The target is a metallopeptidase family protein from Bacillota: MNNFPSIDEVHDILDEIAQEIPDVFFKELNQGILLLPEHKLHFESRTRDKLYIMGEYRKSITGRQIIMYYGSFERLYKGMSKERLYEKLKDTLLHEFTHHLESLAGEVGLEVKDSKDLRKYRNRLT

The starting binder is a nanobody, numbered sequentially along its chain: QVQLVETGGGLVQPGGSLRLSCTASGFSFLFLTMTWYRQAPGKQRELVAVISGKGSSTNYTDSVRGRFTISRDNTKNMVYLQMNSLKPEDTAVYYCNVGGSDSWGQGTQVTVSS

Structure prediction before any mutation:
Amino acid sequence: MNNFPSIDEVHDILDEIAQEIPDVFFKELNQGILLLPEHKLHFESRTRDKLYIMGEYRKSITGRQIIMYYGSFERLYKGMSKERLYEKLKDTLLHEFTHHLESLAGEVGLEVKDSKDLRKYRNRLT
Amino acid sequence: QVQLVETGGGLVQPGGSLRLSCTASGFSFLFLTMTWYRQAPGKQRELVAVISGKGSSTNYTDSVRGRFTISRDNTKNMVYLQMNSLKPEDTAVYYCNVGGSDSWGQGTQVTVSS
């Protein structure tokens, strides 16, 4: 019975997704994409109505990183087909890349045009 | 935890070439920026080359530009430093590093001497 892919299988799926993302999106993402085995609950999560955090974008003095929570995907999407899970992982990863690009735009004074062009590109990948 | 193993160092004559390899392991990490550093005796560790997570962007310290080439193979989690036209000034222990982490391998010695 295959209820959900292993963390190694999800790692391979994320690798496949990220290979399709243009290199420019990885600018200054020095700490890469981290796949954590744990789940994470939103601060406002309730016992009967759990609200999972699927991914995060982190900026610190040591750099920039995208985090994906394997445990959250496992709990929320248990029983989902691999094809459907691929789309959910992609949606979350692209969402975190949007935070990354917005953070870069805020720090280096990127033009509004550049930000809109990146959003158009992101939408084309979906 | 990222684990780093550097190989490929050795003794070589001036003008010679070496290819350094770095294996990075850490099943939880994808597309980290990778960096080569070097440290000569009595000196601080200095940056040599940087490669972006997907390998499309590279940068080099001025003293090695045009002679050294950083590259990576993400399917094997390996990073390479091709060192050509080696000079005695390149003598150092070479280290690879991931994402600015505090984790360091033992490094690999490069000695350029006649």

All structures and binding changes described here are a computational model's predictions, not experimental observations.

## Step 1: Leu30Ser + Thr33Val + Ser56Val

In the binder's CDR1, Leu30 rests against target His11, Leu14, Asp15 and Ile33, with a backbone hydrogen bond to Ile33, while Thr33 touches target Asn30 and pairs with its backbone. Ser56, in CDR2, hydrogen-bonds to target Asp23.

Replacing all three greatly decreases predicted affinity, so the starting design remains the reference, the best design so far. The variant cannot be placed reliably on the target. Lost leucine packing is a plausible cause, but the substitutions cannot be separated.

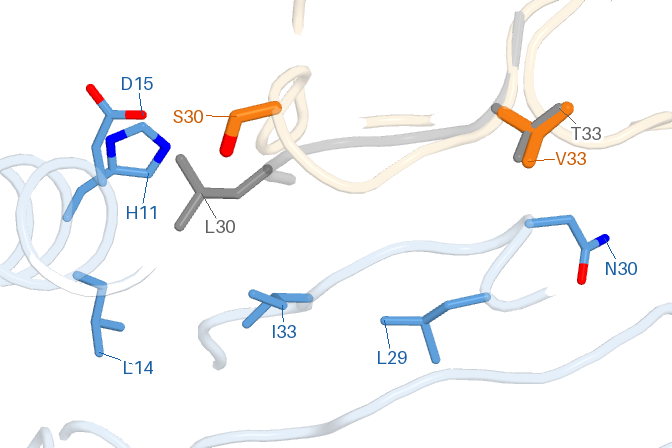
Leu30Ser and Thr33Val, overlaid on the reference pose near target His11, Leu14, Asn30 and Ile33, with old side chains gray, new ones orange and target residues blue. These views use one predicted model apiece and draw its polar contacts as dashes; only those that persist from model to model count as bonds in the text.

## Step 2: Leu30Asp

Here only binder Leu30 changes, where it sits between the target's helix (His11, Leu14, Asp15) and strand (Ile33).

The predicted effect is strongly negative, and the reference stays. No dependable binding mode emerges. Aspartate probably offers too little nonpolar surface and brings a negative charge close to target Asp15.

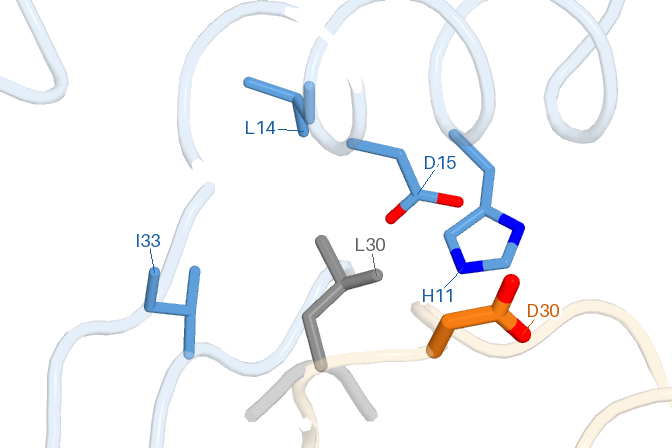
Leu30Asp with target His11, Leu14, Asp15 and Ile33.

## Step 3: Phe31Trp

Binder Phe31, in CDR1, lies against target Asp15, Ala18, Gln19 and Phe26.

With tryptophan, the nanobody is predicted to bind worse, and phenylalanine is retained. The new contacts are uncertain, but the double ring may be too bulky for this space.

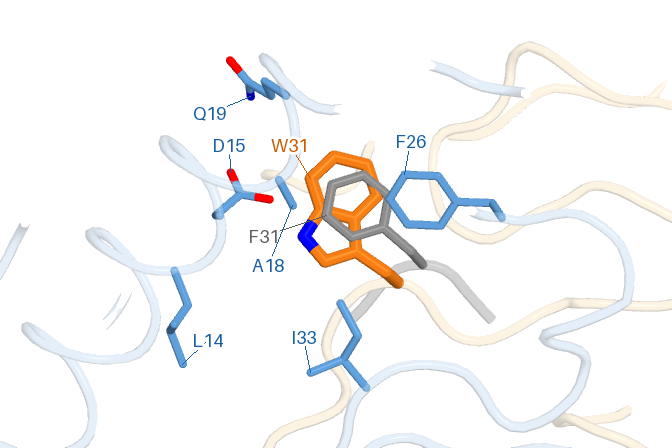
Phe31Trp with target Asp15, Ala18, Gln19 and Phe26.

## Step 4: Leu30Lys

This substitution puts a positive charge in place of binder Leu30, which touches both hydrophobic Leu14 and acidic Asp15 on the target.

Predicted binding is sharply reduced, leaving the reference as it was. The model settles on no clear arrangement. Any attraction to Asp15 apparently fails to make up for leucine's hydrophobic fit.

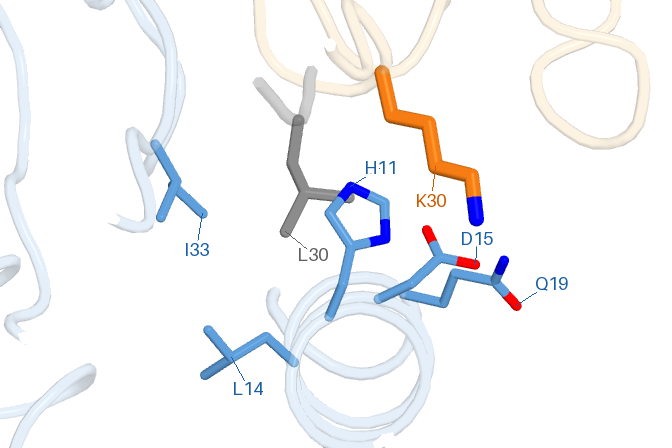
Lysine at binder position 30, overlaid on the reference pose beside target His11, Leu14, Asp15 and Ile33.

## Step 5: Ser28Tyr

Ser28, in CDR1, hydrogen-bonds to the backbone of target Leu35 through both its own backbone and its hydroxyl.

Predicted affinity increases, and this variant becomes the reference. Tyr28 keeps the backbone pairing, lies against target Ile7, Asp8, His11 and Leu35, and hydrogen-bonds to Asp8. The backbone of binder Phe29 also gains a hydrogen bond to target His11. The ring probably helps by covering surface that serine cannot reach.

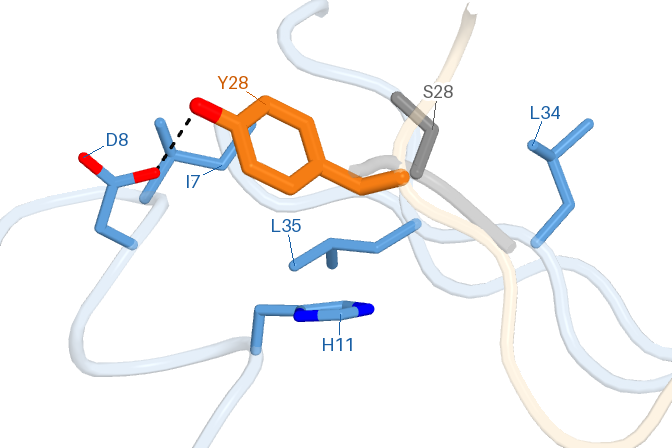
Ser28Tyr with target Ile7, Asp8, His11 and Leu35.

## Step 6: Phe27Leu + Tyr28Phe + Leu30Pro

All three positions are in CDR1. Phe27 grazes target Leu34, Tyr28 spans the patch from target Ile7 to Leu35, and Leu30 leans on the target helix while pairing with the backbone of Ile33.

The variant is expected to be a much weaker binder and is set aside. Its placement is unresolved. Proline is a likely suspect because it has no backbone NH to donate to a strand, though this step does not isolate it.

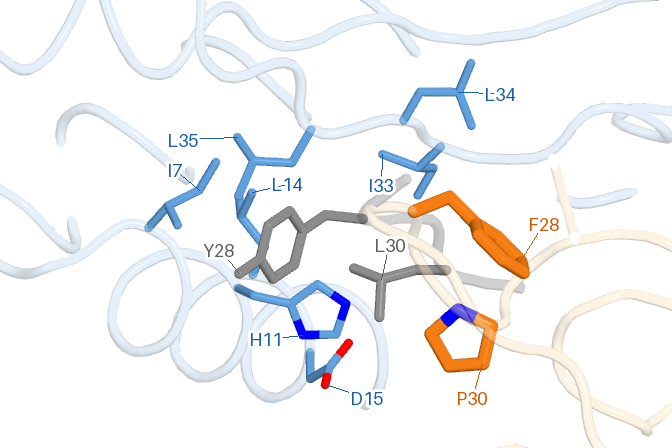
Tyr28Phe and Leu30Pro with target Ile7, His11, Leu14, Ile33 and Leu35.

## Step 7: Lys54Thr

Lys54, in CDR2, hydrogen-bonds to the backbone of target Ala18, Gln19 and Ile21, and lies against Gln19, Asp23 and Phe26.

Threonine has a large negative effect on predicted binding, so lysine stays. No trustworthy complex is found. A short, neutral side chain presumably cannot replace an amino group that reaches the exposed carbonyls at the end of a helix.

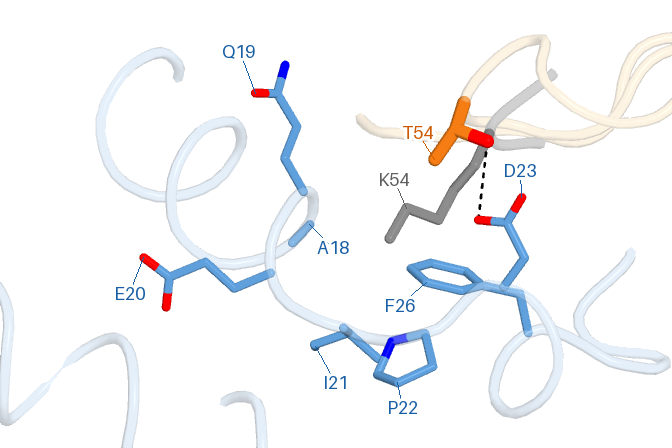
Lys54Thr with target Ala18, Gln19, Ile21, Asp23 and Phe26.

## Step 8: Thr33Asp

Binder Thr33 touches Asn30 in a target loop, and their backbones are hydrogen-bonded.

The aspartate variant is predicted to bind better and becomes the reference, carrying Tyr28 with it. Asp33 makes the same contacts as threonine, so these do not explain the gain.

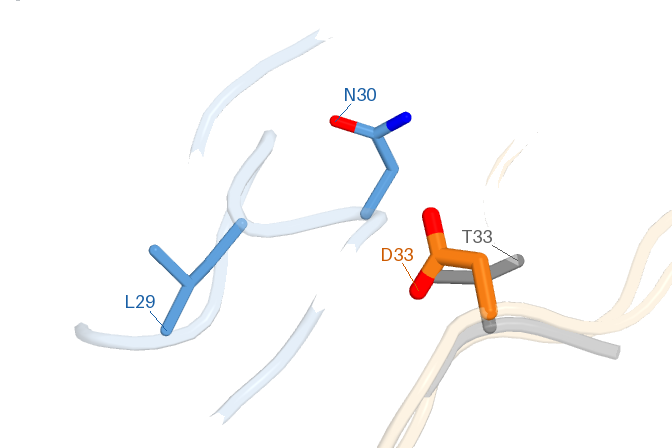
Thr33Asp with target Leu29 and Asn30.

## Step 9: Leu30Glu + Lys54Asn + Gly99Thr

Binder Leu30 covers target His11, Leu14 and Asp15. In the current reference, Lys54 forms a salt bridge with target Asp23 alongside its bonds to the target backbone. Gly99, in CDR3, hydrogen-bonds through its backbone to target Asn30 and Gln31.

Predicted affinity decreases steeply, and none of these substitutions is kept. The variant has no well-defined position on the target. Losing either Leu30 or Lys54 could account for this, so little can be concluded about Gly99.

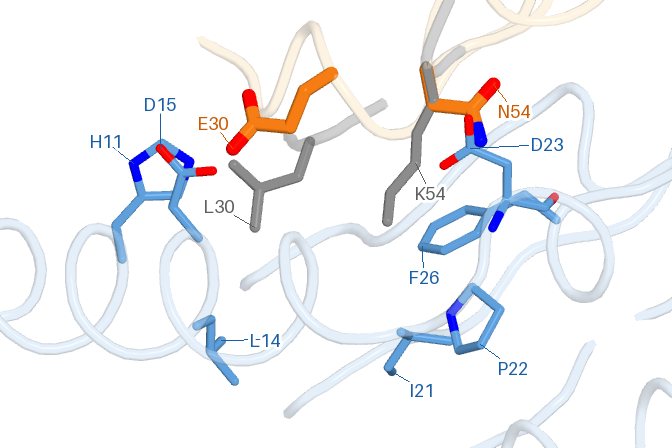
Leu30Glu and Lys54Asn, overlaid on the reference pose near target His11, Leu14, Asp15, Asp23 and Phe26.

## Step 10: Phe31Tyr + Leu32Pro + Ser101Arg

In CDR1, Phe31 contacts target Ala18, Gln19 and Phe26, and Leu32 contacts target Gln31. Ser101, in CDR3, has no consistent partner on the target.

Predicted binding is greatly improved, and all three substitutions join the reference. Tyr31 hydrogen-bonds to target Asp15 and rests on Asp15, Ala18 and Phe26. Pro32 still touches target Gln31, while Arg101 only brushes Gln31, Leu34 and Gln65. Binder Leu30 regains side-chain contact with target Ile33, and Lys54 loses its bond to target Gln19.

The tyrosine hydroxyl may add a polar anchor without tryptophan's bulk, and proline may stiffen CDR1, but no single substitution can be credited.

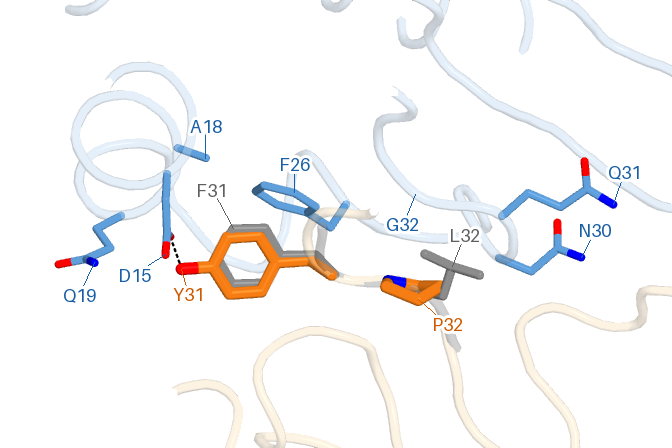
Phe31Tyr and Leu32Pro with target Asp15, Ala18, Phe26 and Gln31.

## Step 11: Tyr28Phe

This substitution removes the hydroxyl through which binder Tyr28 bonds to target Asp8.

Predicted binding is essentially unchanged, and the reference keeps tyrosine. Phe28 still covers target Ile7, Asp8, His11 and Leu35 and preserves the backbone pairing. This suggests that packing matters more here than the hydrogen bond to Asp8.

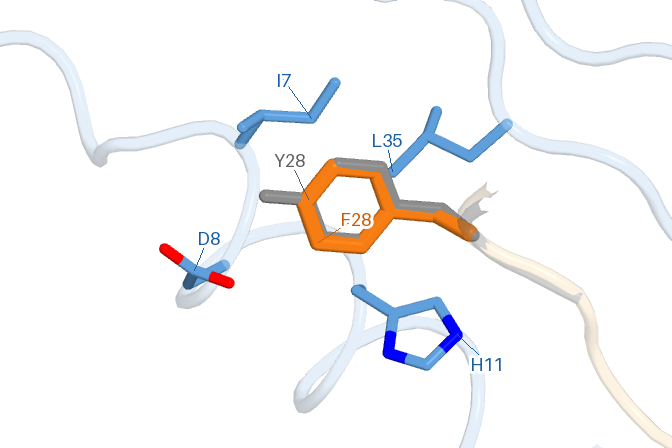
Tyr28Phe with target Ile7, Asp8, His11 and Leu35.

## Step 12: Ser56Asn

In the current reference, binder Ser56 makes only marginal contact with target Asp23.

The predicted effect is neutral, so serine remains. Asn56 hydrogen-bonds to Asp23, but binder Lys54 loses its bond to the backbone of target Ala18. The gain and loss may cancel.

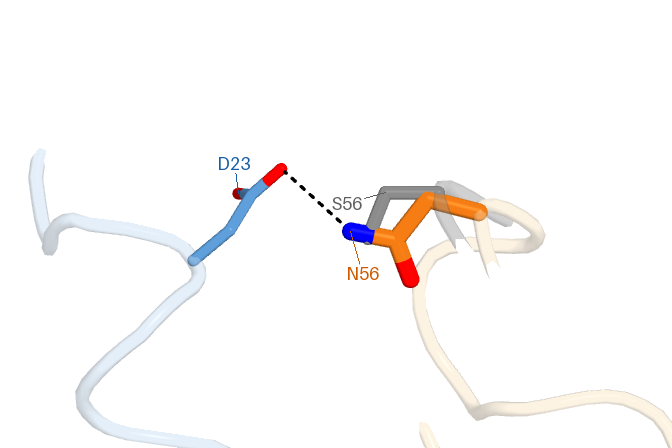
Ser56Asn with target Asp23.

## Step 13: Leu30Arg

Arginine replaces binder Leu30, which is nestled against target His11, Leu14, Asp15 and Ile33.

This variant is expected to be a weaker binder and is not adopted. Arg30 forms a salt bridge with Asp15 and keeps both the His11 contact and the backbone bond to Ile33. However, it no longer packs against Leu14 or Ile33, and binder Tyr31 stops packing against Asp15. As with lysine, a complementary charge seems a poor trade for hydrophobic contact.

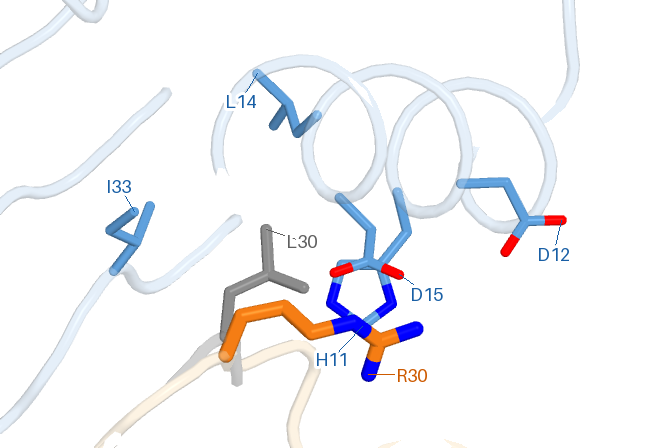
Leu30Arg with target His11, Leu14, Asp15 and Ile33.

## Step 14: Tyr28Ile + Lys54His + Ser56Asn

Binder Tyr28 covers target Ile7, Asp8, His11 and Leu35. Lys54 bonds to the backbone of target Ala18 and Ile21 and forms a salt bridge with Asp23, which Ser56 just grazes.

The combination is predicted to bind far worse, and the reference stands. Ile28 keeps the contacts other than Asp8. His54 still touches target Asp23 and Phe26 but lacks lysine's hydrogen bonds and salt bridge, while Asn56 bonds to Asp23. Elsewhere, binder Phe27 picks up target Leu36, and Tyr31 loses its packing against target Asp15. Given the threonine result, losing Lys54 probably contributes, though Ile28 may too.

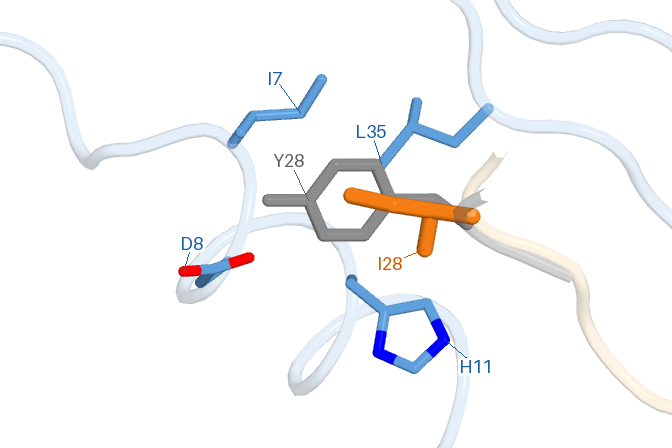
Tyr28Ile with target Ile7, Asp8, His11 and Leu35.

## Step 15: Tyr28Thr + Gly53Ser + Ser56Gly

Binder Tyr28 bridges the target helix and the strand at Leu35. In CDR2, Gly53 has no stable target contact, and Ser56 sits at the edge of target Asp23.

Predicted affinity decreases substantially, so these substitutions are dropped. Thr28 retains only its packing and backbone bond with Leu35. Ser53 lightly touches target Phe26 and Leu29, and Gly56 makes no lasting contact. Binder Phe27 and Tyr31 also lose packing against target Leu34 and Asp15, respectively. Threonine, like the original serine, seems too short to reach the helix, although the CDR2 changes may share the blame.

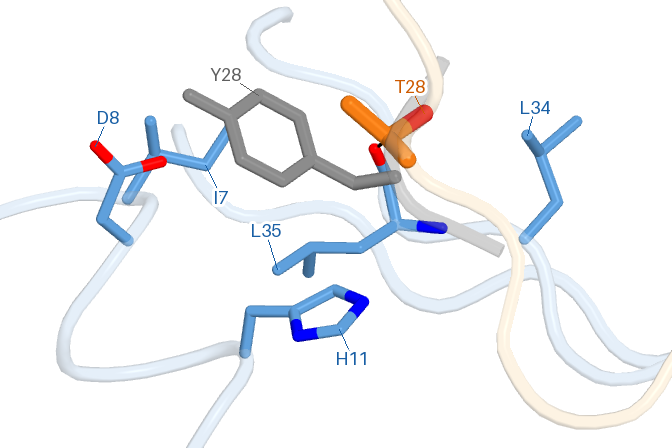
Tyr28Thr with target Ile7, Asp8, His11 and Leu35.

## Step 16: Tyr28Arg

A long, charged side chain replaces the ring of binder Tyr28, which contacts target Ile7, His11 and Leu35 and hydrogen-bonds to Asp8.

Predicted affinity is about the same, and tyrosine stays. Arg28 reaches Ile7, His11 and Leu35, keeps the backbone pairing and forms a salt bridge with Asp8. Reach appears to count for more than aromaticity here.

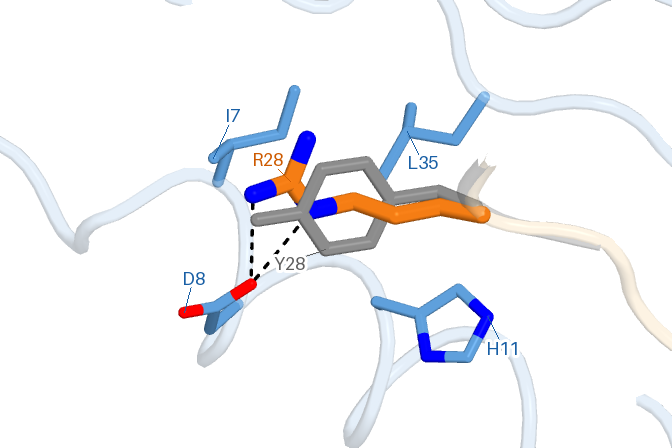
Tyr28Arg with target Ile7, Asp8, His11 and Leu35.

## What this target wants from a binder

The best design is the reference from step 10, which carries Ser28Tyr + Phe31Tyr + Leu32Pro + Thr33Asp + Ser101Arg and is predicted to bind far better than the start: QVQLVETGGGLVQPGGSLRLSCTASGFYFLYPDMTWYRQAPGKQRELVAVISGKGSSTNYTDSVRGRFTISRDNTKNMVYLQMNSLKPEDTAVYYCNVGGRDSWGQGTQVTVSS

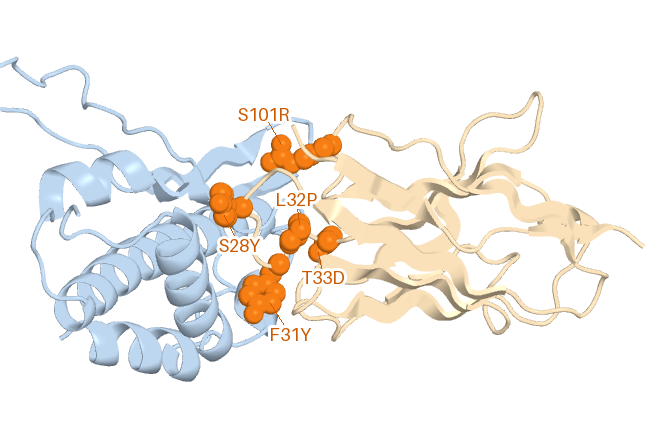
The final complex, with the target pale blue, the binder pale orange and the side chains that differ from the start as orange spheres.

The predictions favor a CDR1 whose backbone, at positions 28, 30 and 33, pairs with target Leu35, Ile33 and Asn30. Binder position 28 needs a side chain large enough to reach target Ile7 and His11, with tyrosine, phenylalanine and arginine faring alike. Position 30 favors leucine against target Leu14 and Ile33. Position 31 suits a single aromatic ring near target Ala18 and Phe26, with tyrosine's hydroxyl meeting Asp15. Aspartate is preferred to threonine at 33 for unclear reasons, while Pro32 and Arg101 are supported only together with Tyr31.

In CDR2, the predictions favor Lys54, which engages the target's backbone carbonyls and Asp23, whereas position 56 accepts serine or asparagine. They argue against charged residues at 30, tryptophan at 31 and short side chains at 28 or 54. An added hydrogen bond or salt bridge is not expected to help when it costs good packing.